# Minibinder design against a bacterial DUF971 protein

The target was a bacterial DUF971 domain-containing protein, and the sequence used may represent just one domain of it. All structures and binding outcomes described here were computed, and none was measured.

Target sequence: MKTPIKIERIEGAGVKIKWNSGEENLLGFETLRTHCPCATCREKRGDSSHSKPITGGTSLLKVIEHTKDEELKLNQIRLIGNYAIGLDWADGHSTGIYTFQYLNELTERA

Starting binder, a helical minibinder of 88 residues: SYLLDAVAPLGPDILDFIVEQLAADEDADDALEDFLRHLREMRREARRRLRRAGGAERRRLERIERAIDRNIARAEAILRRMRARKAS

The site included the target's strand residues Arg78, Ile80, Tyr83, Ile97 and Thr99, its loop residues Met1, Pro37, Asn82 and Thr95, and its helical Thr40 and Tyr102. The binder met this surface with its first three helices. Each step made one or two replacements in the reference, meaning the best design up to that point.

## Step 1: Leu22Phe and Ala28Leu

Binder Leu22, in helix 2, rested against target Tyr83, while Ala28, in the following loop, only grazed target Met1. With both enlarged, the design was predicted to bind far more weakly, and the starting design remained the reference. No reliable pose emerged. Crowding was a possible cause, but the two replacements could not be judged separately.

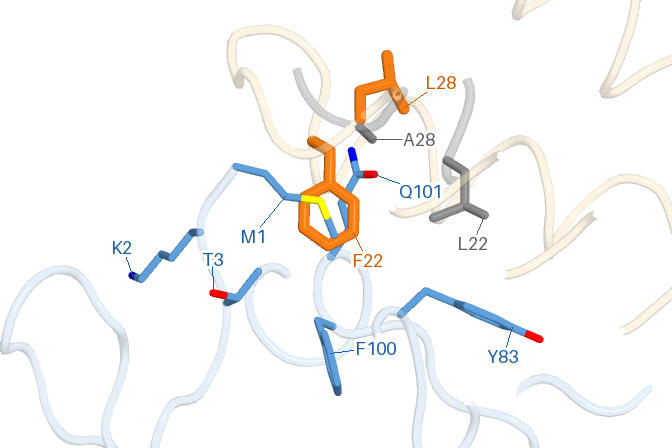
Leu22Phe and Ala28Leu overlaid on the reference pose near target Met1, Tyr83 and Gln101, with old side chains gray, new ones orange and target residues blue. These views use one predicted model apiece and draw its polar contacts as dashes; only those that persist from model to model count as bonds in the text.

## Step 2: Asp25Val

Asp25, in the binder loop after helix 2, made only glancing contact with target Met1 and Gln101. Predicted affinity was higher with valine, and this variant became the reference. Val25 packed against both residues. A compact nonpolar group probably suited the methionine and the glutamine's methylenes better than a carboxylate, which is costly to remove from water.

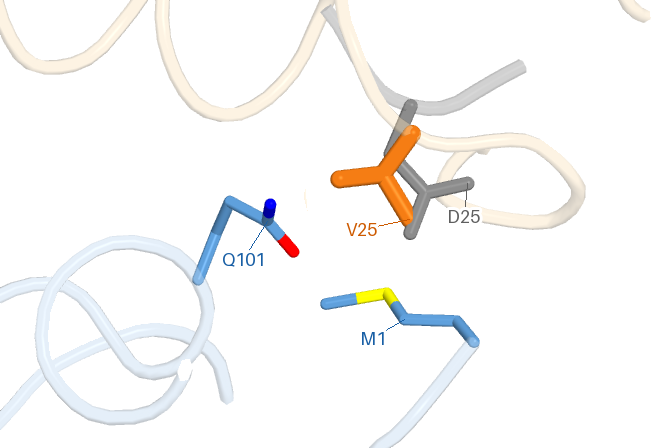
Asp25Val beside target Met1 and Gln101.

## Step 3: His38Tyr

In binder helix 3, His38 lay against target Ile80 and Tyr83 and hydrogen-bonded to the latter. The tyrosine variant ranked far lower and was set aside. It could not be placed on the target with confidence. The longer side chain may have been unable to fit the same space or reproduce the imidazole's hydrogen bond.

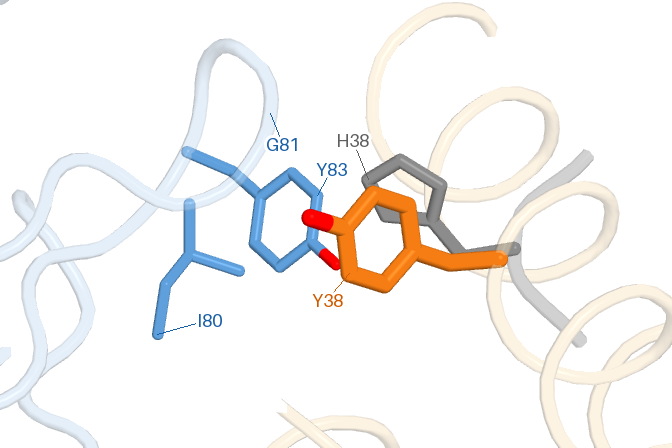
His38Tyr with target Ile80, Gly81 and Tyr83.

## Step 4: Phe35Met

Phe35, also in binder helix 3, packed against target Tyr83. Methionine was predicted to be deleterious, so phenylalanine stayed. Met35 still reached Tyr83, and the contacts alone did not explain the drop. A flexible chain may have supported the tyrosine less well than a rigid, nonpolar ring.

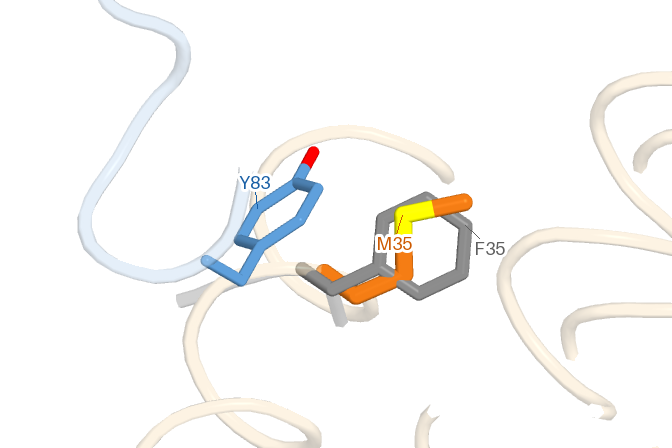
Phe35Met next to target Tyr83.

## Step 5: Tyr2Met and Ile18Ala

Near the start of binder helix 1, Tyr2 leaned on target Arg78, and in helix 2, Ile18 contacted target Tyr83 and Thr99. The double replacement was predicted to bind much worse and was dropped. Its pose was uncertain. It had given up both a ring beside an arginine and most of a hydrophobic side chain, and either loss could have been responsible.

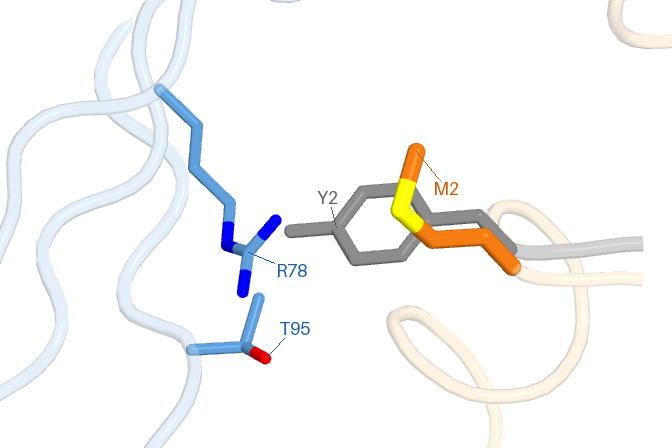
Tyr2Met overlaid on the reference pose, with target Arg78 and Thr95.

## Step 6: Phe17Arg and Ala28Phe

Phe17, in binder helix 2, sat against target Pro37 and Tyr102, and the binder's loop residue Ala28 brushed target Met1. This pair ranked far below the reference, which stood. No dependable binding mode was found. Arginine may have been a poor partner for the two target rings, although the added bulk at position 28 could also have done the damage.

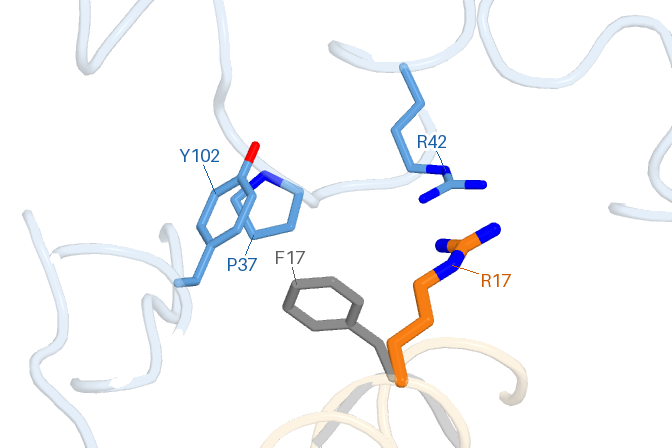
Phe17Arg overlaid on the reference pose, near target Pro37, Arg42 and Tyr102.

## Step 7: Leu10Asp

Leu10, at the end of binder helix 1, touched target Cys38, Thr95 and Ile97 in the reference. With aspartate the design was predicted to bind more tightly, and it took over as the reference.

Asp10 packed against target Cys38, Ala39 and Thr95 and formed hydrogen bonds to the backbone of Ala39 and Thr40, as well as to the Thr40 side chain. These two residues lie in a target helix, and backbone NH groups near the start of a helix are classic partners for a carboxylate, which likely explained the gain. Elsewhere, binder Leu3 picked up target Ile97, and binder Leu22 lost touch with target Tyr83.

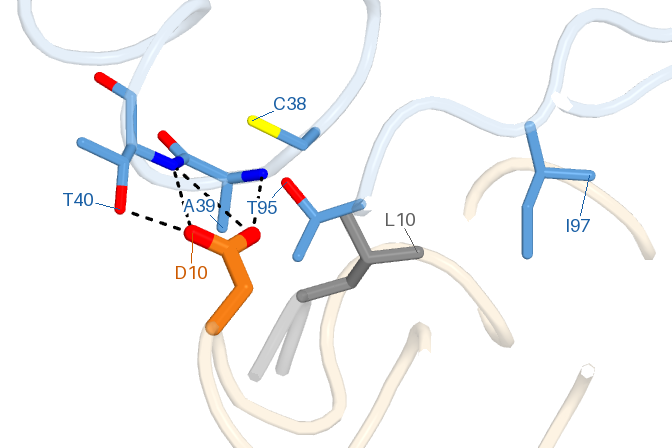
Leu10Asp among target Cys38, Ala39, Thr40, Thr95 and Ile97.

## Step 8: Gln21Asn and Asp34Trp

Gln21, in binder helix 2, packed against target Thr99 and Tyr102, hydrogen-bonding to the side chain of the first and the backbone of the second. Asp34, in helix 3, bonded to the backbone of target Asn82 and touched both Asn82 and Tyr83. Predicted affinity was far lower for the pair, and neither was kept. The variant lacked a trustworthy pose. Asparagine may have been too short to reach its partners, or tryptophan too large for the target loop.

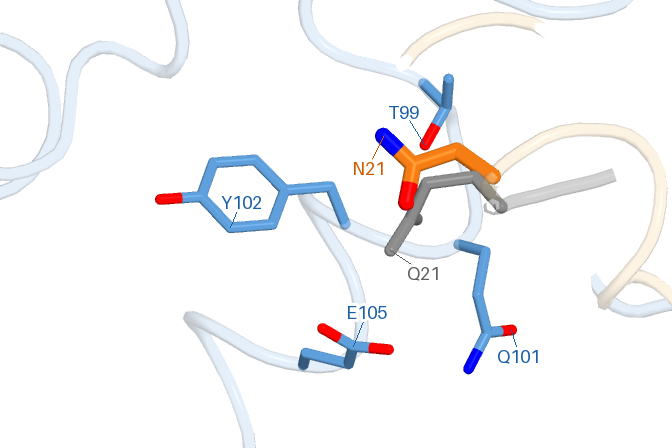
Gln21Asn overlaid on the reference pose, with target Thr99, Gln101, Tyr102 and Glu105.

## Step 9: Phe35Asp

Binder Phe35, the neighbor of target Tyr83, was next changed to aspartate. This was predicted to be strongly deleterious and was not adopted. Unlike the methionine variant, this one gave no convincing complex, probably because it put a charge where nonpolar packing was needed.

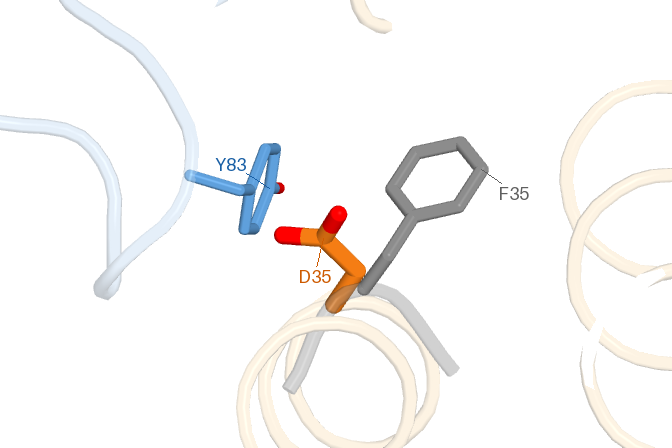
Phe35Asp overlaid on the reference pose beside target Tyr83.

## Step 10: Ala6Gly

Ala6, within binder helix 1, lightly touched target Ser94, Thr95 and Ile97. The glycine variant ranked lower, and alanine was retained. Only a faint contact with Thr95 remained. The methyl group may have filled a small gap, and glycine also tends to destabilize helices.

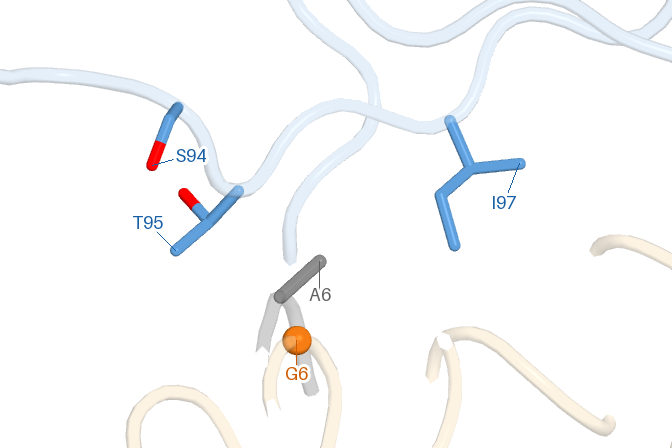
Ala6Gly facing target Ser94, Thr95 and Ile97.

## Step 11: Phe17Leu and Asp34Leu

Leucine replaced both binder Phe17, which packed on target Pro37 and Tyr102, and binder Asp34, which touched target Asn82 and Tyr83 and bonded to the Asn82 backbone. The result was predicted to bind far more weakly, leaving the reference unchanged. Its placement on the target was unresolved. Loss of the aromatic ring or of the hydrogen bond could have accounted for this, and both positions had now been tested only in pairs.

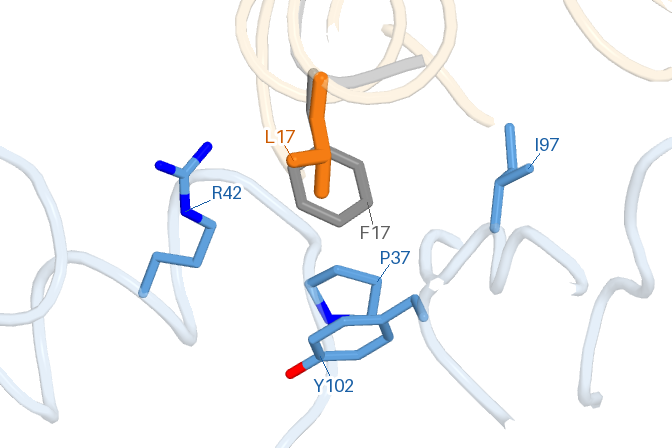
Phe17Leu overlaid on the reference pose, with target Pro37, Arg42, Ile97 and Tyr102.

## Step 12: Leu3Tyr and Phe35His

Leu3, in binder helix 1, contacted target Ile80 and Ile97, while binder Phe35 lay on target Tyr83. Together the replacements were predicted to bind worse, and both were discarded. Tyr3 kept Ile80 but lost Ile97. His35 packed on Tyr83 and added a hydrogen bond to it, and binder Leu22 regained contact there. These gains apparently did not offset a poorer fit at position 3, a more polar ring at 35, or both.

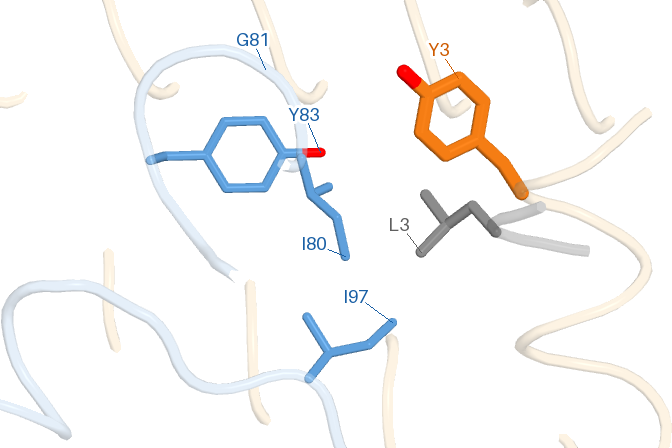
Leu3Tyr near target Ile80, Gly81, Tyr83 and Ile97.

## Step 13: Ala31Gly

Ala31, early in binder helix 3, rested on target Met1. Glycine was predicted to be neutral, and the reference was kept. Gly31 left Met1 and just skimmed target Asn82 and Tyr83, while binder Leu22 again met Tyr83. The alanine's contact seemed either minor or easily compensated.

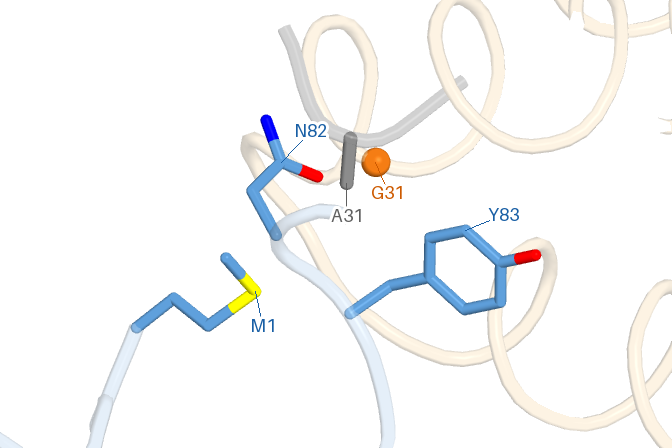
Ala31Gly with target Met1, Asn82 and Tyr83.

## Step 14: Phe35Gly

Here glycine removed the whole side chain that binder Phe35 presented to target Tyr83. Predicted affinity was lower, so the ring stayed. Gly35 hardly reached Tyr83, binder Leu22 made contact with that tyrosine, and binder Leu3 lost target Ile97. Glycine cost less than aspartate had, suggesting that a charge here was more disruptive than an empty space.

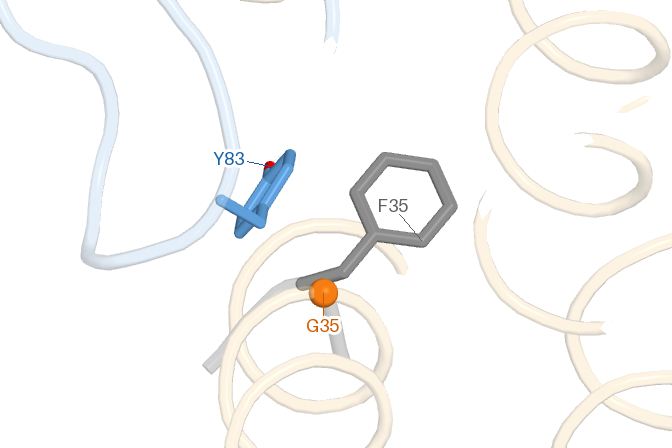
Phe35Gly opposite target Tyr83.

## Step 15: Pro9Lys and Asp34Thr

Pro9, late in binder helix 1, had only marginal contact with target Thr95. Binder Asp34 bonded to the backbone of target Asn82 and packed against Asn82 and Tyr83. The combination ranked higher and became the new reference.

Lys9 packed on Thr95 and hydrogen-bonded to the backbone of target Gly92. Thr34 kept the packing and now bonded to the Asn82 side chain. Binder Tyr2 also gained target Gly86, while binder His38 lost target Ile80. Lysine's reach may have helped, as may a residue at 34 that stayed small and polar, unlike tryptophan or leucine. Neither replacement could be credited alone.

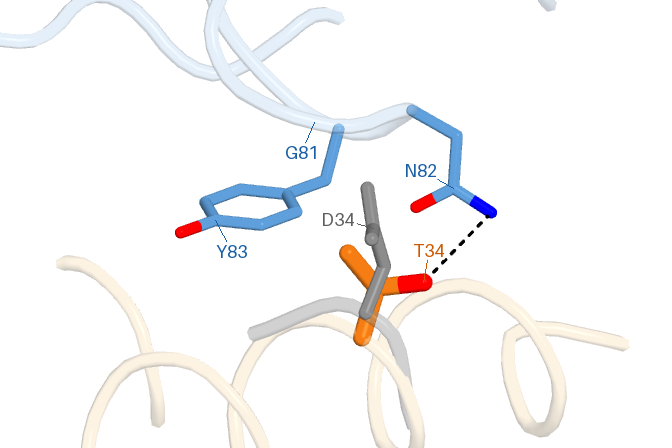
Asp34Thr beside target Gly81, Asn82 and Tyr83.

## Step 16: Ile18Gln

Binder Ile18 bridged target Tyr83, Ile97 and Thr99. With glutamine the design was predicted to bind much worse, and it was not carried forward. Gln18 kept only Thr99.

The changes spread across the interface. Binder Leu3 and Ile14 both lost target Ile97, and binder Tyr2 lost target Gly86. New contacts from binder Phe17, Leu22 and His38 to target Arg42, Tyr83 and Ile80, respectively, did not compensate. This patch seemed to need a sizeable hydrophobic side chain, which was also consistent with the alanine in step 5.

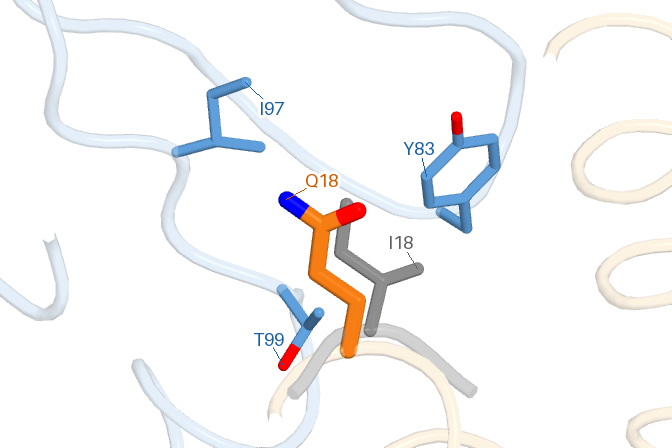
Ile18Gln against target Tyr83, Ile97 and Thr99.

## Step 17: Glu26Ala

Glu26, in the binder loop beside Val25, was only just in reach of target Met1. The alanine variant ranked about level with the reference, which stayed in place. Ala26 made no persistent target contact, suggesting that this position lay mostly outside the interface.

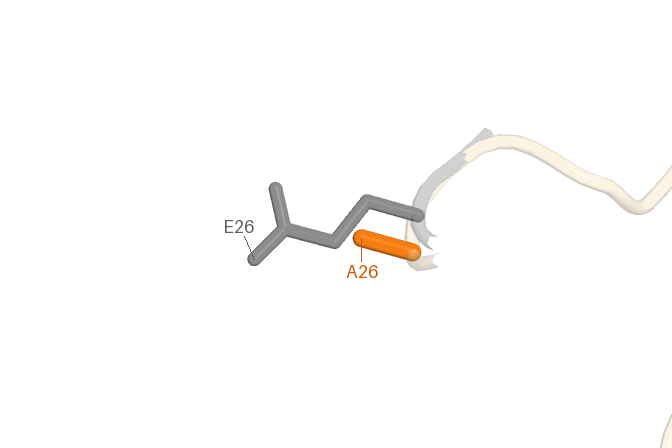
Glu26Ala, with no target residue close enough to be drawn.

## The final design

The best design was the reference from step 15, carrying Pro9Lys, Leu10Asp, Asp25Val and Asp34Thr. It ranked far higher than the starting design, and its interface was predicted with confidence.

Final sequence: SYLLDAVAKDGPDILDFIVEQLAAVEDADDALETFLRHLREMRREARRRLRRAGGAERRRLERIERAIDRNIARAEAILRRMRARKAS

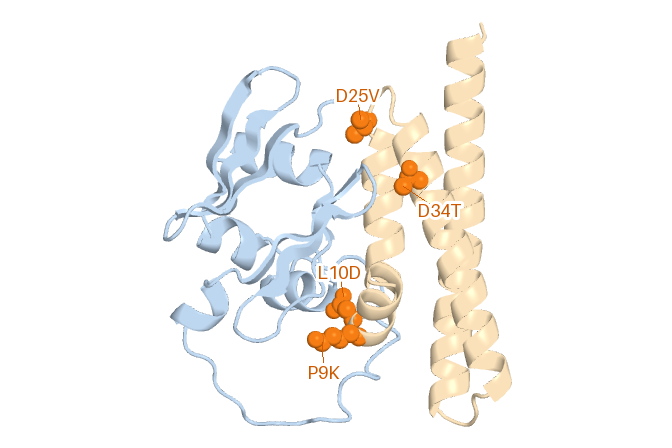
The final complex, with the target pale blue, the binder pale orange and the side chains that differ from the start as orange spheres.

## What the predictions favored at this site

The predictions favored close packing around target Tyr83 and Ile97, with a branched hydrophobe at binder position 18, a nonpolar aromatic ring at 35 and histidine rather than tyrosine at 38. They also favored a carboxylate at binder position 10, facing the backbone of target Ala39 and Thr40, and a compact nonpolar residue at 25, against target Met1 and Gln101. Lys9 and Thr34, each hydrogen-bonded to a target loop, were favored as a pair.

Binder Tyr2, Leu3, Phe17 and Gln21 also carried the modelled interface, with rings against target Arg78 and Pro37, a hydrophobe on Ile80 and an amide bonded to Thr99 and Tyr102. They were changed only in pairs, so the case for keeping each was less direct.

The predictions argued most strongly against glutamine at binder position 18, a negative charge at 35 and tyrosine at 38, and also against glycine at 6 and methionine or glycine at 35. Bulky residues at 28 or 34 appeared only in pairs that ranked far lower. Positions 26 and 31 tolerated smaller residues with no predicted gain.